# Reading a Methyltransferase Surface, One Side Chain at a Time

Let's start with the surface that the binder covers. The target is a class I SAM-dependent methyltransferase from Chitinophaga, or possibly one domain of it. Enzymes of this family transfer methyl groups from S-adenosylmethionine to their substrates.

Target sequence: MTAEEALRLIRLPHPASTEPQTWADLGAGQGLFSQALLRQLPANSQVYAVDRDTTPPKSPGIVPQIMNFVTEEWPFPPLNGILMANSLHFVQDQHAFLRRAAKHLLPGGILLFVEYDTDTPNPWVPFPLSFSTLQALLRDLGLHPLQKIHTMPSKFGRAQLYSAWHEYARQ

The binder is an 80-residue minibinder, and we begin from this design.

Starting binder sequence: MEELRTFEDFERYVRRHYGGGAKKLIRMGDTLAENPGSLTDEQIELMKDYFFDFMTMNGDVDEDEVEYFVDELFNFVVDR

Here is the predicted structure of the unmutated complex.
Amino acid sequence: MTAEEALRLIRLPHPASTEPQTWADLGAGQGLFSQALLRQLPANSQVYAVDRDTTPPKSPGIVPQIMNFVTEEWPFPPLNGILMANSLHFVQDQHAFLRRAAKHLLPGGILLFVEYDTDTPNPWVPFPLSFSTLQALLRDLGLHPLQKIHTMPSKFGRAQLYSAWHEYARQ
Amino acid sequence: MEELRTFEDFERYVRRHYGGGAKKLIRMGDTLAENPGSLTDEQIELMKDYFFDFMTMNGDVDEDEVEYFVDELFNFVVDR
């Protein structure tokens, strides 16, 4: 996946704000989506690039963080958004996790997901989330609507990558 | 493009081309080698897509080369 494809996949329908933003990219890997996210945010924004195993290179606006985001206390300030690109499907109790994660969002904060549109587990993806499954999960949490933004065709199989977002209620 | 005939060939390729991502990729390959022939066709397709995307998202690599590499890896593991 190219940097431009990553940007297109996670590009929000509306500009987040003109004010500097603070986001966490949970499961950032080498930071492809962290960089793509930062490119669409206002100047002086920051992205905490969080991964248990891999850390992206440090760069302006990218704050590497090696930690287990499921089990460890979060050291971040209140967040304008949380990106989970191919990372929520590793979490067993997704309901409890998302309930906890949402408490870290400021009013008007965003949850942004990238997942495969399938419910079929495999050895590497134990807790998959089709769009309909993720939508039902968020509805159960009172975190609706969930909106699908983009899709990207898969190389080998029929399950597309999709991106979807939820804007947390403003006051 | 190097032909993959053993799991050592896979590990050598990954270590050569994927610095910081190498350990996770090797662990994923180990998992695949441990469970050959127990996977459905749908699971194989999903795993090929996941592996391809992981390799192309975490390295500065040629996608056509990675596609070929993923096909070769799954062929020698699944068909063994």
């Amino acid at each position: 996946m190219t940097a431009e494809e990553a940007l297109r996949l996670i590009r929000l329908p509306h500009p987040a704000s003109t004010e500097p933003q603070t986001w966490a990219d949970l499961g950032a890997g080498q930071g492809l989506f962290s960089q793509a996210l930062l490119r669409q945010l206002p100047a002086n924004s920051q992205v905490y690039a969080v991964d248990r195993d891999t850390t992206p290179p440090k760069s302006p606006g990218i704050v590497p963080q090696i930690m287990n985001f499921v089990t460890e206390e979060w050291p971040f300030p209140p967040l304008n958004g949380i990106l989970m690109a191919n990372s929520l499907h590793f979490v067993q109790d997704q309901h409890a996790f998302l309930r906890r994660a949402a408490k870290h969002l400021l009013p008007g904060g965003i949850l942004l997901f990238v997942e495969y549109d399938t419910d079929t587990p495999n050895p590497w993806v134990p807790f998959p989330l089709s769009f309909s499954t993720l939508q039902a999960l968020l509805r159960d949490l009172g975190l609706h609507p969930l909106q699908k933004i983009h899709t990207m065709p898969s190389k080998f199989g029929r399950a597309q990558l999709y991106s979807a977002w939820h804007e947390y209620a403003r006051q | 493009m190097e032909e993959l005939r053993t799991f050592e060939d896979f590990e050598r390729y990954v270590r050569r081309h994927y610095g910081g991502g190498a350990k996770k990729l090797i662990r994923m390959g180990d998992t695949l080698a441990e469970n050959p022939g127990s996977l459905t066709d749908e699971q194989i397709e999903l795993m090929k897509d996941y592996f391809f995307d992981f390799m192309t998202m975490n390295g500065d690599v040629d996608e056509d080369e990675v596609e070929y590499f993923v096909d070769e890896l799954f062929n020698f593991v699944v068909d063994r």

On the target, the covered surface is built largely from loops. One stretch runs from T118 to V125, with P123 and W124 offering nonpolar surface. A second runs from S154 to R158 and places K155 beside the aromatic F156. Nearby lie M1, Q30, L32, F33 and Y116. The binder meets this surface mainly with its helix 3, while helix 2 and helix 4 add contacts at W124 and F156.

Everything said here about structure and binding is computed from models; none of it has been tested in the laboratory.

Each mutation is made on the running best, which at first is the starting design. Try to guess each outcome before you hear it.

## Trial 1: F51H

F51 sits on the binder's helix 3, where its aromatic ring rests against the target's W124. The mutation puts histidine there, a smaller and more polar ring.

The predicted effect is strongly negative, and the starting design remains the running best. The modelling no longer settles on a reliable placement of the binder, so there are no new contacts to interpret. A likely reason is that histidine gives up nonpolar surface where the binder faces a large aromatic residue.

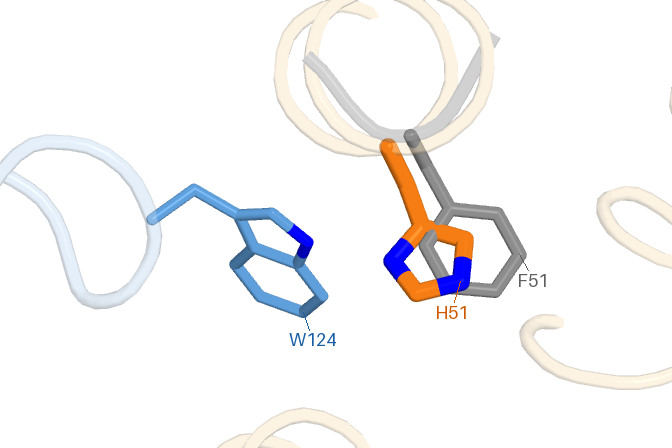
Close-up of F51H, with the old side chain in gray, the new one in orange and the target's W124 in blue. Each close-up shows one of several predicted models, with close polar atoms joined by dashes; only those that persist from model to model count as bonds in the text.

## Trial 2: E45I

Further back on helix 3, the binder's E45 lies against the target's G157. The mutation replaces this charged side chain with isoleucine, which is branched and nonpolar.

Computed binding is essentially unchanged, and the running best stays as it is. In the model, I45 shifts its contacts to the target's F156 and R158, and the binder's D49 gains a hydrogen bond to the target's S154. Perhaps the new nonpolar contact with F156 roughly offsets what is lost with the glutamate.

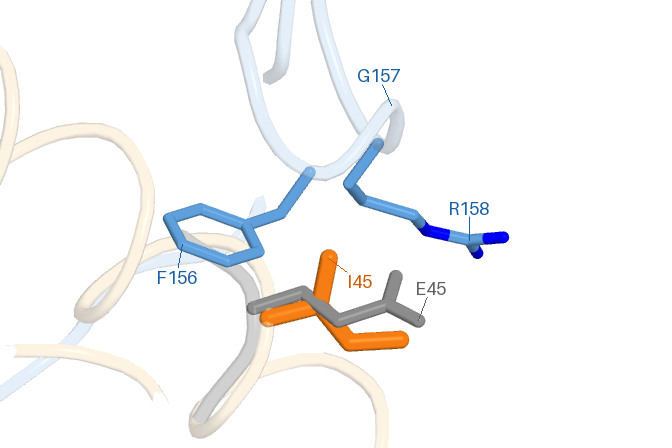
Close-up of E45I, with the target's F156, G157 and R158 drawn.

## Trial 3: D71E

D71 is on the binder's helix 4, at the edge of the interface, where it only grazes the target's F156. Glutamate keeps the negative charge and adds a little length.

The prediction hardly moves, so the running best is kept. E71 does make fuller contact with F156, but an acidic side chain probably gains little from touching a nonpolar ring. More contact, then, need not mean stronger predicted binding.

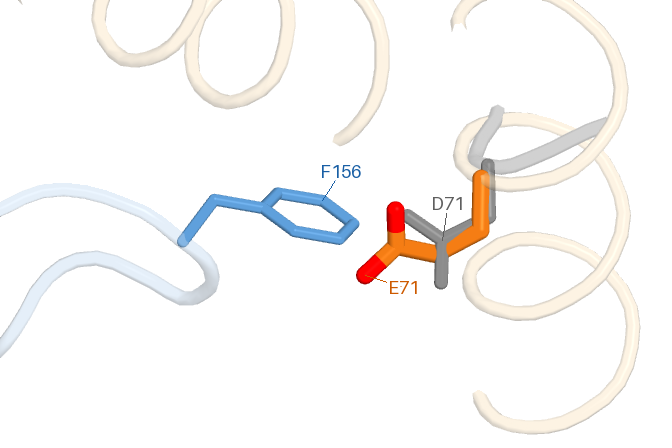
Close-up of D71E, with the target's F156 drawn.

## Trial 4: M47L

The binder's M47, on helix 3, reaches three neighbors in the target loop: N122, P123 and W124. Leucine is also nonpolar, but it is branched and less extended.

The modelled interaction is neither stronger nor weaker to any meaningful degree, and M47 stays in the running best. L47 holds on to W124 alone. Elsewhere, the binder's L39 leaves P123 and E42 loses its contacts with T120, while K24 meets F90 and both E45 and L46 meet R158. The gains may balance the losses; what seems to matter at position 47 is that a nonpolar side chain still covers W124.

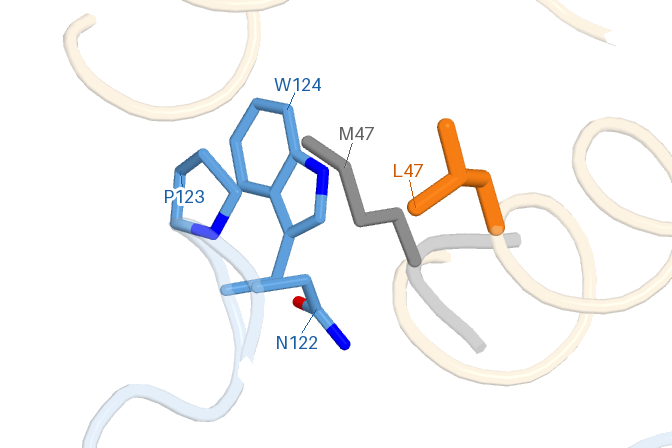
Close-up of M47L, with the target's N122, P123 and W124 drawn.

## Trial 5: M57R

Toward the end of helix 3, the binder's M57 nestles against the target's M1, L32 and F33, a distinctly nonpolar group. The mutation brings in arginine, which is long and positively charged.

This one is predicted to diminish binding, so M57 is kept. R57 still touches L32 and F33, and its side chain hydrogen-bonds to the backbone of the target's G27, but contact with M1 is gone. The binder's D49 also gains contacts with Y116. The new hydrogen bonds evidently don't compensate in the prediction, perhaps because a charge is poorly suited to such nonpolar surroundings.

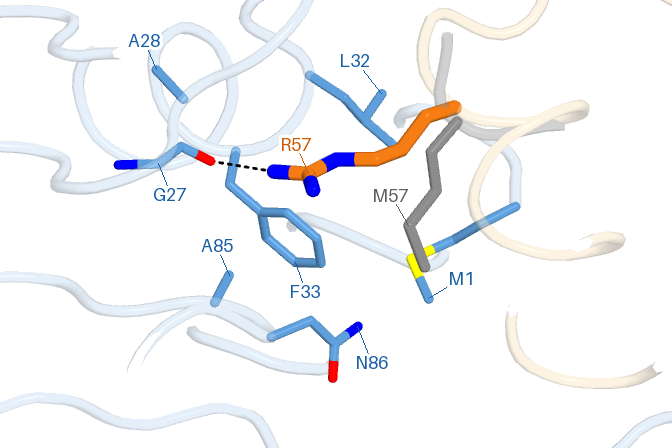
Close-up of M57R, with the target's M1, G27, A28, L32, F33, A85 and N86 drawn.

## Trial 6: T31A

T31 is on the binder's helix 2, making only light contact with the target's P123 and W124. Alanine is smaller and lacks the hydroxyl group.

The mutation is predicted to destabilize the complex, and the running best doesn't change. A31 keeps a faint touch on W124 and loses P123. The smaller side chain covers less of the target, which fits the direction of the result, though so modest a change in contacts doesn't fully explain it.

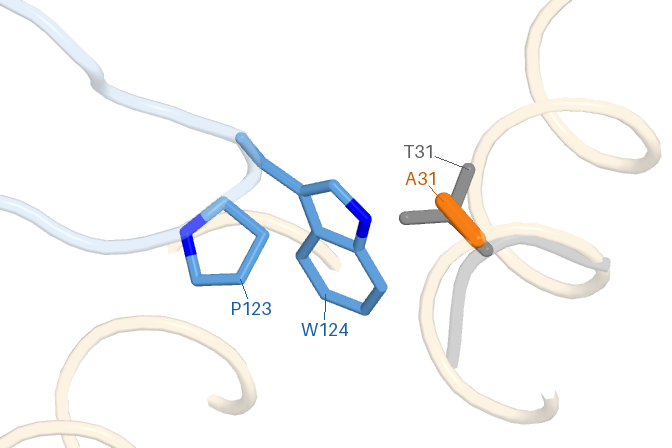
Close-up of T31A, with the target's P123 and W124 drawn.

## Trial 7: F52E

Next to F51 on helix 3, the binder's F52 covers the target's K155 and F156. The mutation places glutamate there. It could attract the lysine, but it is also charged and has no ring.

Computed binding goes down sharply, and F52 stays. The model offers no dependable placement for this variant, so its contacts can't be read. Presumably, a possible attraction to K155 cannot make up for the lost nonpolar cover over F156.

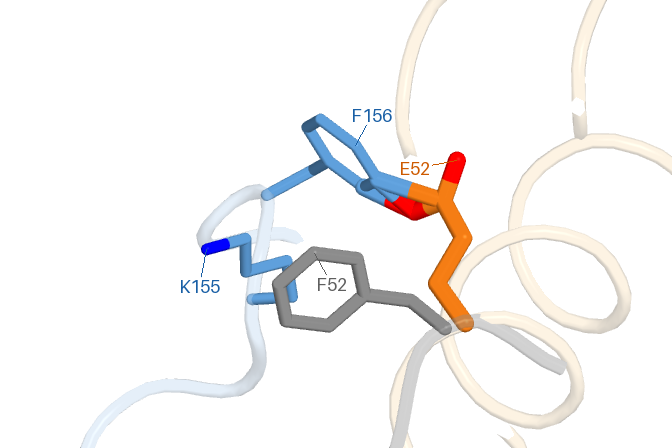
Close-up of F52E, with the target's K155 and F156 drawn.

## Trial 8: F74T

F74 reaches from the binder's helix 4 to the target's W124. Threonine is much smaller, partly polar and not aromatic.

The predicted effect is negative, and the running best is retained. T74 has no lasting contact with the target. The binder's E42 also loses T120, and Q43 loses its hydrogen bond to the backbone of P121, while K24 gains F90 and both E45 and L46 gain R158. The simplest inference is that threonine is too small to replace the ring at W124.

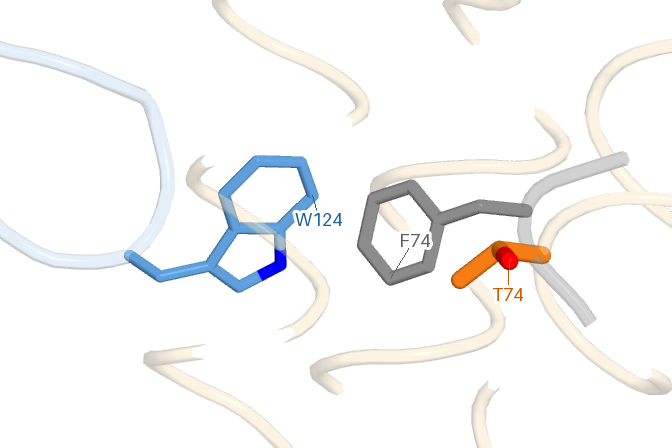
Close-up of F74T, with the target's W124 drawn.

## Trial 9: F51M

We return to the binder's F51 and its contact with the target's W124. This time the replacement is methionine, which is nonpolar and flexible but has no ring.

The predicted effect is positive, and F51M becomes the running best. M51 still lies against W124, and no other contact is recorded as changing. Together with the histidine result, this suggests that nonpolar character matters more here than aromaticity. The contact itself doesn't show why methionine should surpass phenylalanine.

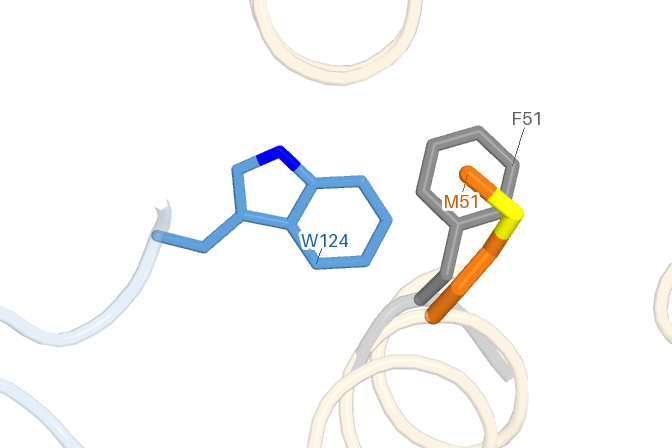
Close-up of F51M, with the target's W124 drawn.

## Trial 10: R27T

From here, each mutation is made on the design carrying F51M. In its model, R27 on the binder's helix 2 forms a salt bridge with the target's D53. Threonine removes the positive charge and most of the length.

The prediction stays level, so R27 remains. T27 finds no stable partner on the target, and the salt bridge disappears. An exposed salt bridge can be worth little, because both charges also interact well with water; that may be the case here.

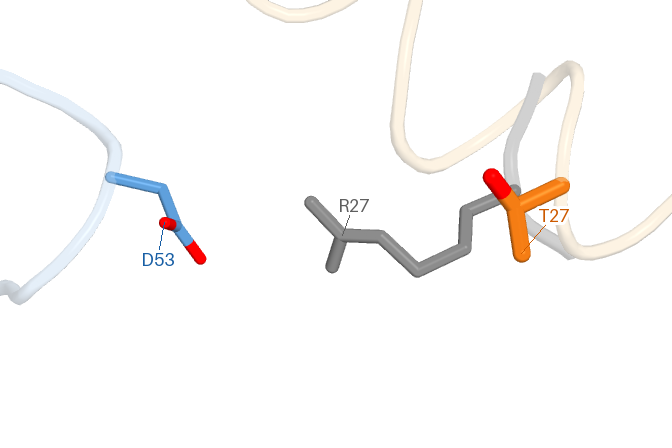
Close-up of R27T, with the target's D53 drawn.

## Trial 11: E63D

E63, on the binder's helix 4, has a side-chain hydrogen bond to the backbone of the target's M1. It also sits near the target's E5, which carries the same negative charge. Aspartate retains the charge on a shorter side chain.

Again there is no real change in computed binding, and E63 is kept. D63 makes no lasting contact with the target. Losing the hydrogen bond may be offset by easing the repulsion from E5.

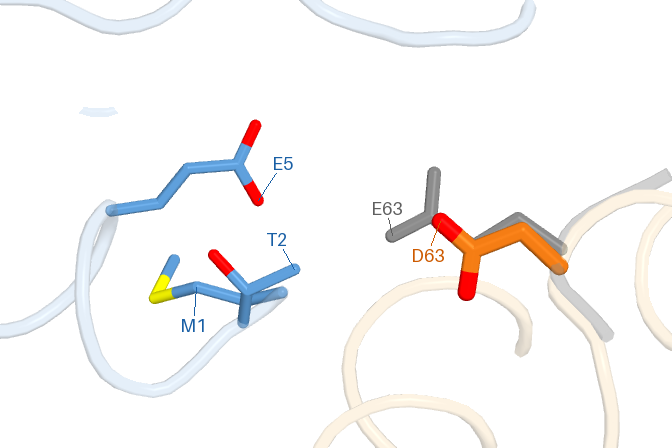
Close-up of E63D, with the target's M1, T2 and E5 drawn.

## Trial 12: K24R

The binder's K24, on helix 2, has no settled contact with the target in the running best. Arginine has the same positive charge but a broader, flat end group.

The mutation is predicted to boost binding, so K24R joins F51M in the running best. R24 now lies against the target's F90. Some contacts vanish elsewhere: the binder's M28 loses its backbone hydrogen bond to W124, Y50 leaves Y116, and E63 lets go of the M1 backbone. The likely gain is arginine's larger surface against an aromatic ring.

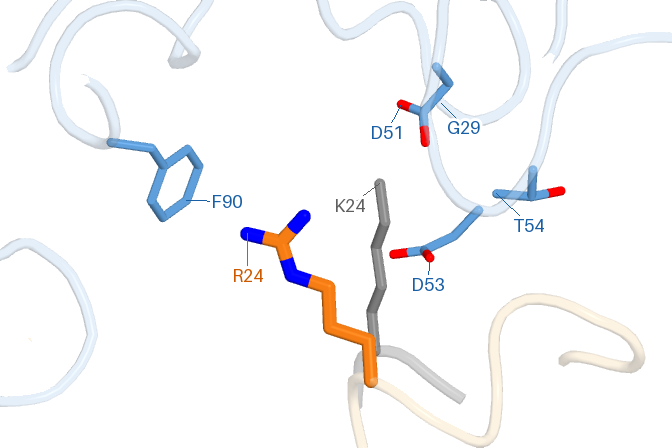
Close-up of K24R, with the target's G29, D51, D53, T54 and F90 drawn.

## Trial 13: L32A

The running best now carries both F51M and K24R. On its helix 2, L32 fills space against the target's W124. Alanine is nonpolar too, but much smaller.

The complex is predicted to be strongly destabilized, and L32 stays. A32 only brushes P123 and W124. The binder's E42 loses T120, Q43 loses its bond to the P121 backbone, and R27 comes near the target's R52, a like charge. M28 regains its backbone bond to W124, and E45 meets R158. Lost nonpolar bulk at W124 is the most direct explanation.

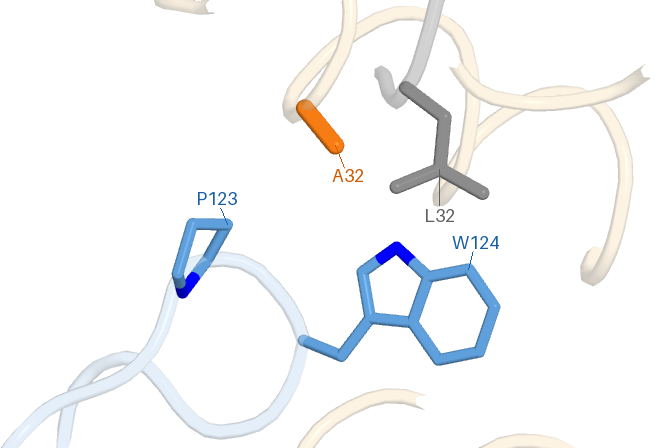
Close-up of L32A, with the old binder laid onto the new pose and the target's P123 and W124 drawn.

## Trial 14: L32F

The same binder position, L32, still faces the target's W124, but now the mutation goes the other way in size. Phenylalanine is larger than leucine, and aromatic.

The modelled interaction becomes much weaker, and leucine is kept. Yet F32 does touch W124, and three contacts return: M28's backbone bond to W124, Y50 against Y116, and E63's bond to the M1 backbone. The contacts therefore don't explain the loss. With alanine also unfavorable, leucine's intermediate size may suit this spot, but that is only an inference.

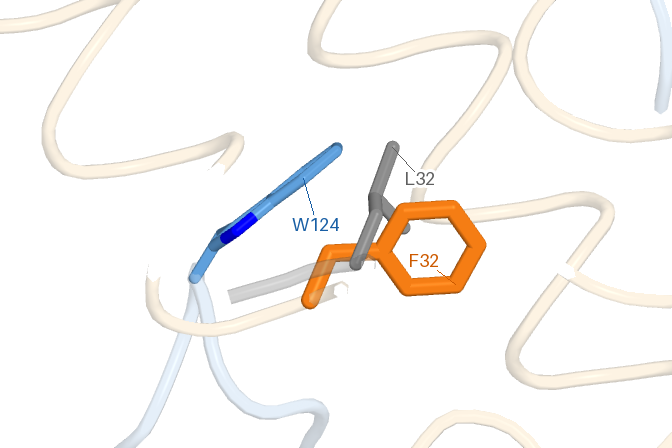
Close-up of L32F, with the target's W124 drawn.

## Trial 15: M51R

Position 51 comes up again. The binder's M51 now rests on the target's W124, and the mutation replaces it with arginine, similarly long but positively charged.

The predicted effect is strongly negative, and M51 remains in the running best. No trustworthy placement emerges, so the new contacts stay unknown. Since methionine is also long and flexible, the added charge is the likelier problem.

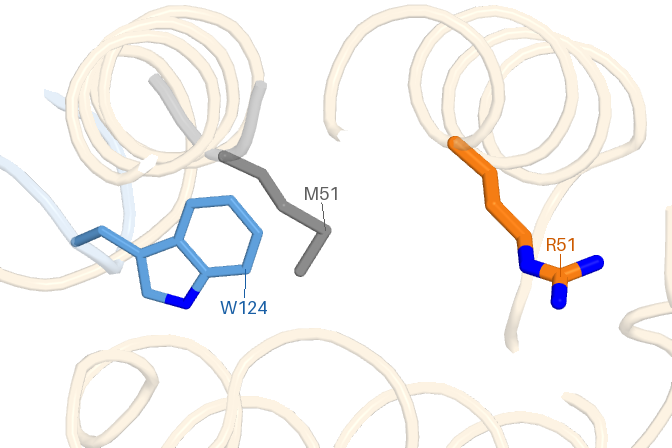
Close-up of M51R, with the variant laid onto the earlier design's pose and the target's W124 drawn.

## Trial 16: N35H

N35 lies in the loop after the binder's helix 2 and has no lasting contact with the target. Histidine is larger and brings a ring.

Computed binding holds steady, and N35 is kept. H35 now meets the target's P123, M28 regains its backbone bond to W124, and Y50 reaches H89 and Y116. These extra contacts add nothing noticeable to the prediction, and the model doesn't show why.

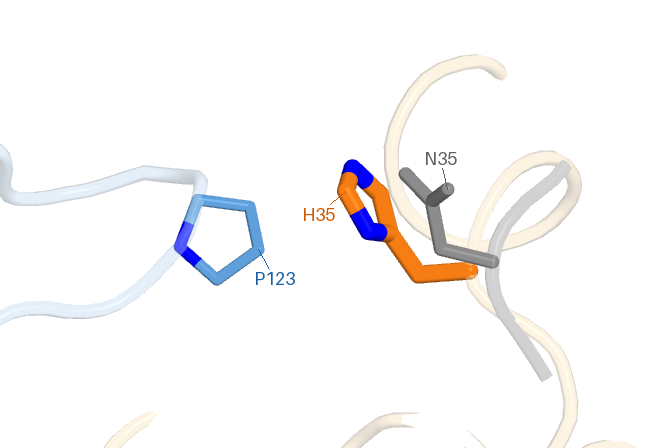
Close-up of N35H, with the target's P123 drawn.

## Trial 17: Q43H

On helix 3, the binder's Q43 hydrogen-bonds through its side chain to the backbone of the target's P121 and also touches N122. Histidine is polar as well, but has a different shape.

The mutation is predicted to diminish binding severely, so glutamine stays. H43 has no steady target contact. The binder's L39 also leaves P123 and E42 loses T120, while E45 and L46 move onto R158, with L46 touching A159 too. The E42 and L39 losses also appear with M47L, where the prediction holds, so the loss of Q43's own contacts is the more likely cause.

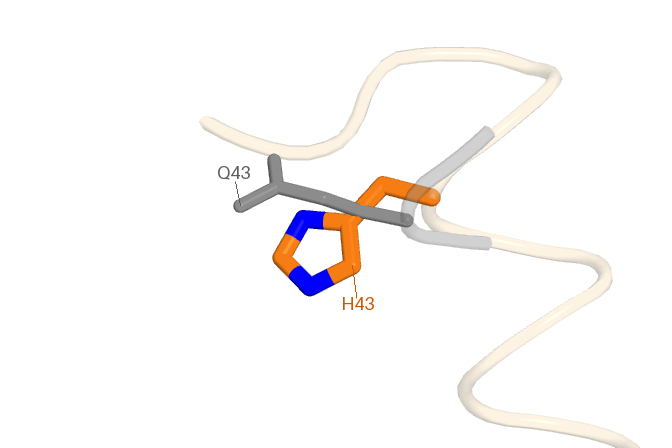
Close-up of Q43H, with the old binder laid onto the new pose and no target residue close enough to be drawn.

## Trial 18: F74M

Finally, we revisit the binder's F74 on helix 4, which contacts the target's W124. Methionine is nonpolar and flexible, but not aromatic.

Computed binding falls steeply, and F74 is retained. M74 doesn't keep hold of W124. L39 leaves P123, E42 loses T120, and E45 and L46 gain R158, with L46 also reaching A159. Nonpolar character alone seems insufficient here; the aromatic ring may be what holds this contact.

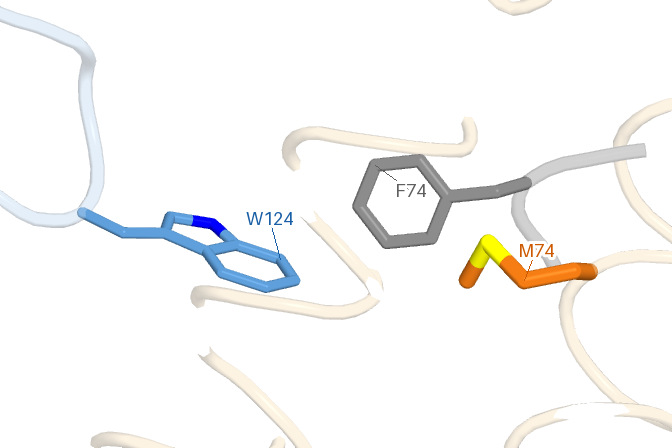
Close-up of F74M, with the target's W124 drawn.

## The design we end with

The overall best is the starting design with K24R/F51M, predicted to bind far better than the start.

Final binder sequence: MEELRTFEDFERYVRRHYGGGAKRLIRMGDTLAENPGSLTDEQIELMKDYMFDFMTMNGDVDEDEVEYFVDELFNFVVDR

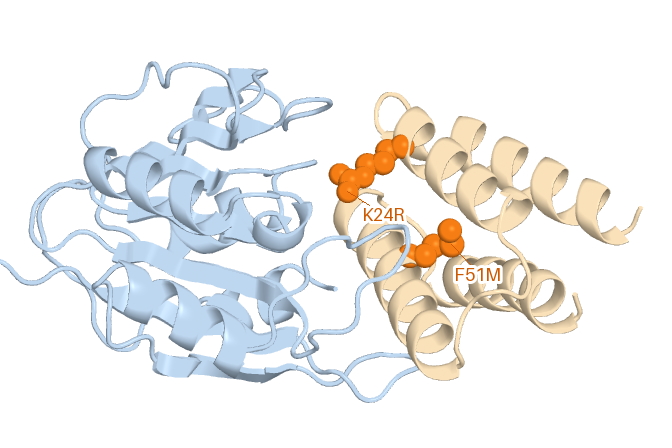
The whole final complex, with the target in pale blue, the binder in pale orange, and the side chains that differ from the start as orange spheres.

## What this target wants from a binder

The predictions favor a nonpolar cluster around the target's W124, with each position having its own preference. Position 51 favors methionine over phenylalanine, and both over histidine or arginine. Position 32 favors leucine over the smaller alanine and the larger phenylalanine. Position 74 favors phenylalanine over threonine and methionine. Position 47 appears to accept either methionine or leucine.

Around that cluster, the predictions favor phenylalanine at 52, over the target's K155 and F156, and methionine at 57, beside M1, L32 and F33. Glutamate at 52 and arginine at 57 both weaken the prediction, so charges are best kept out of these nonpolar contacts. Threonine at 31 is preferred to alanine, for reasons the contacts only partly show. Glutamine at 43 is worth keeping for its bond to the P121 backbone, and arginine at 24 is favored over lysine, probably for its contact with F90.

Positions 27, 35, 45, 63 and 71 tolerate the changes tried, even when a salt bridge or hydrogen bond goes or a new contact appears. Other contacts, such as the binder's E67 with K155 and D49 with the loop from S154 to G157, look useful in the model, but no mutation tests them directly. The broader lesson is to match size and polarity at each position, rather than simply to add contacts.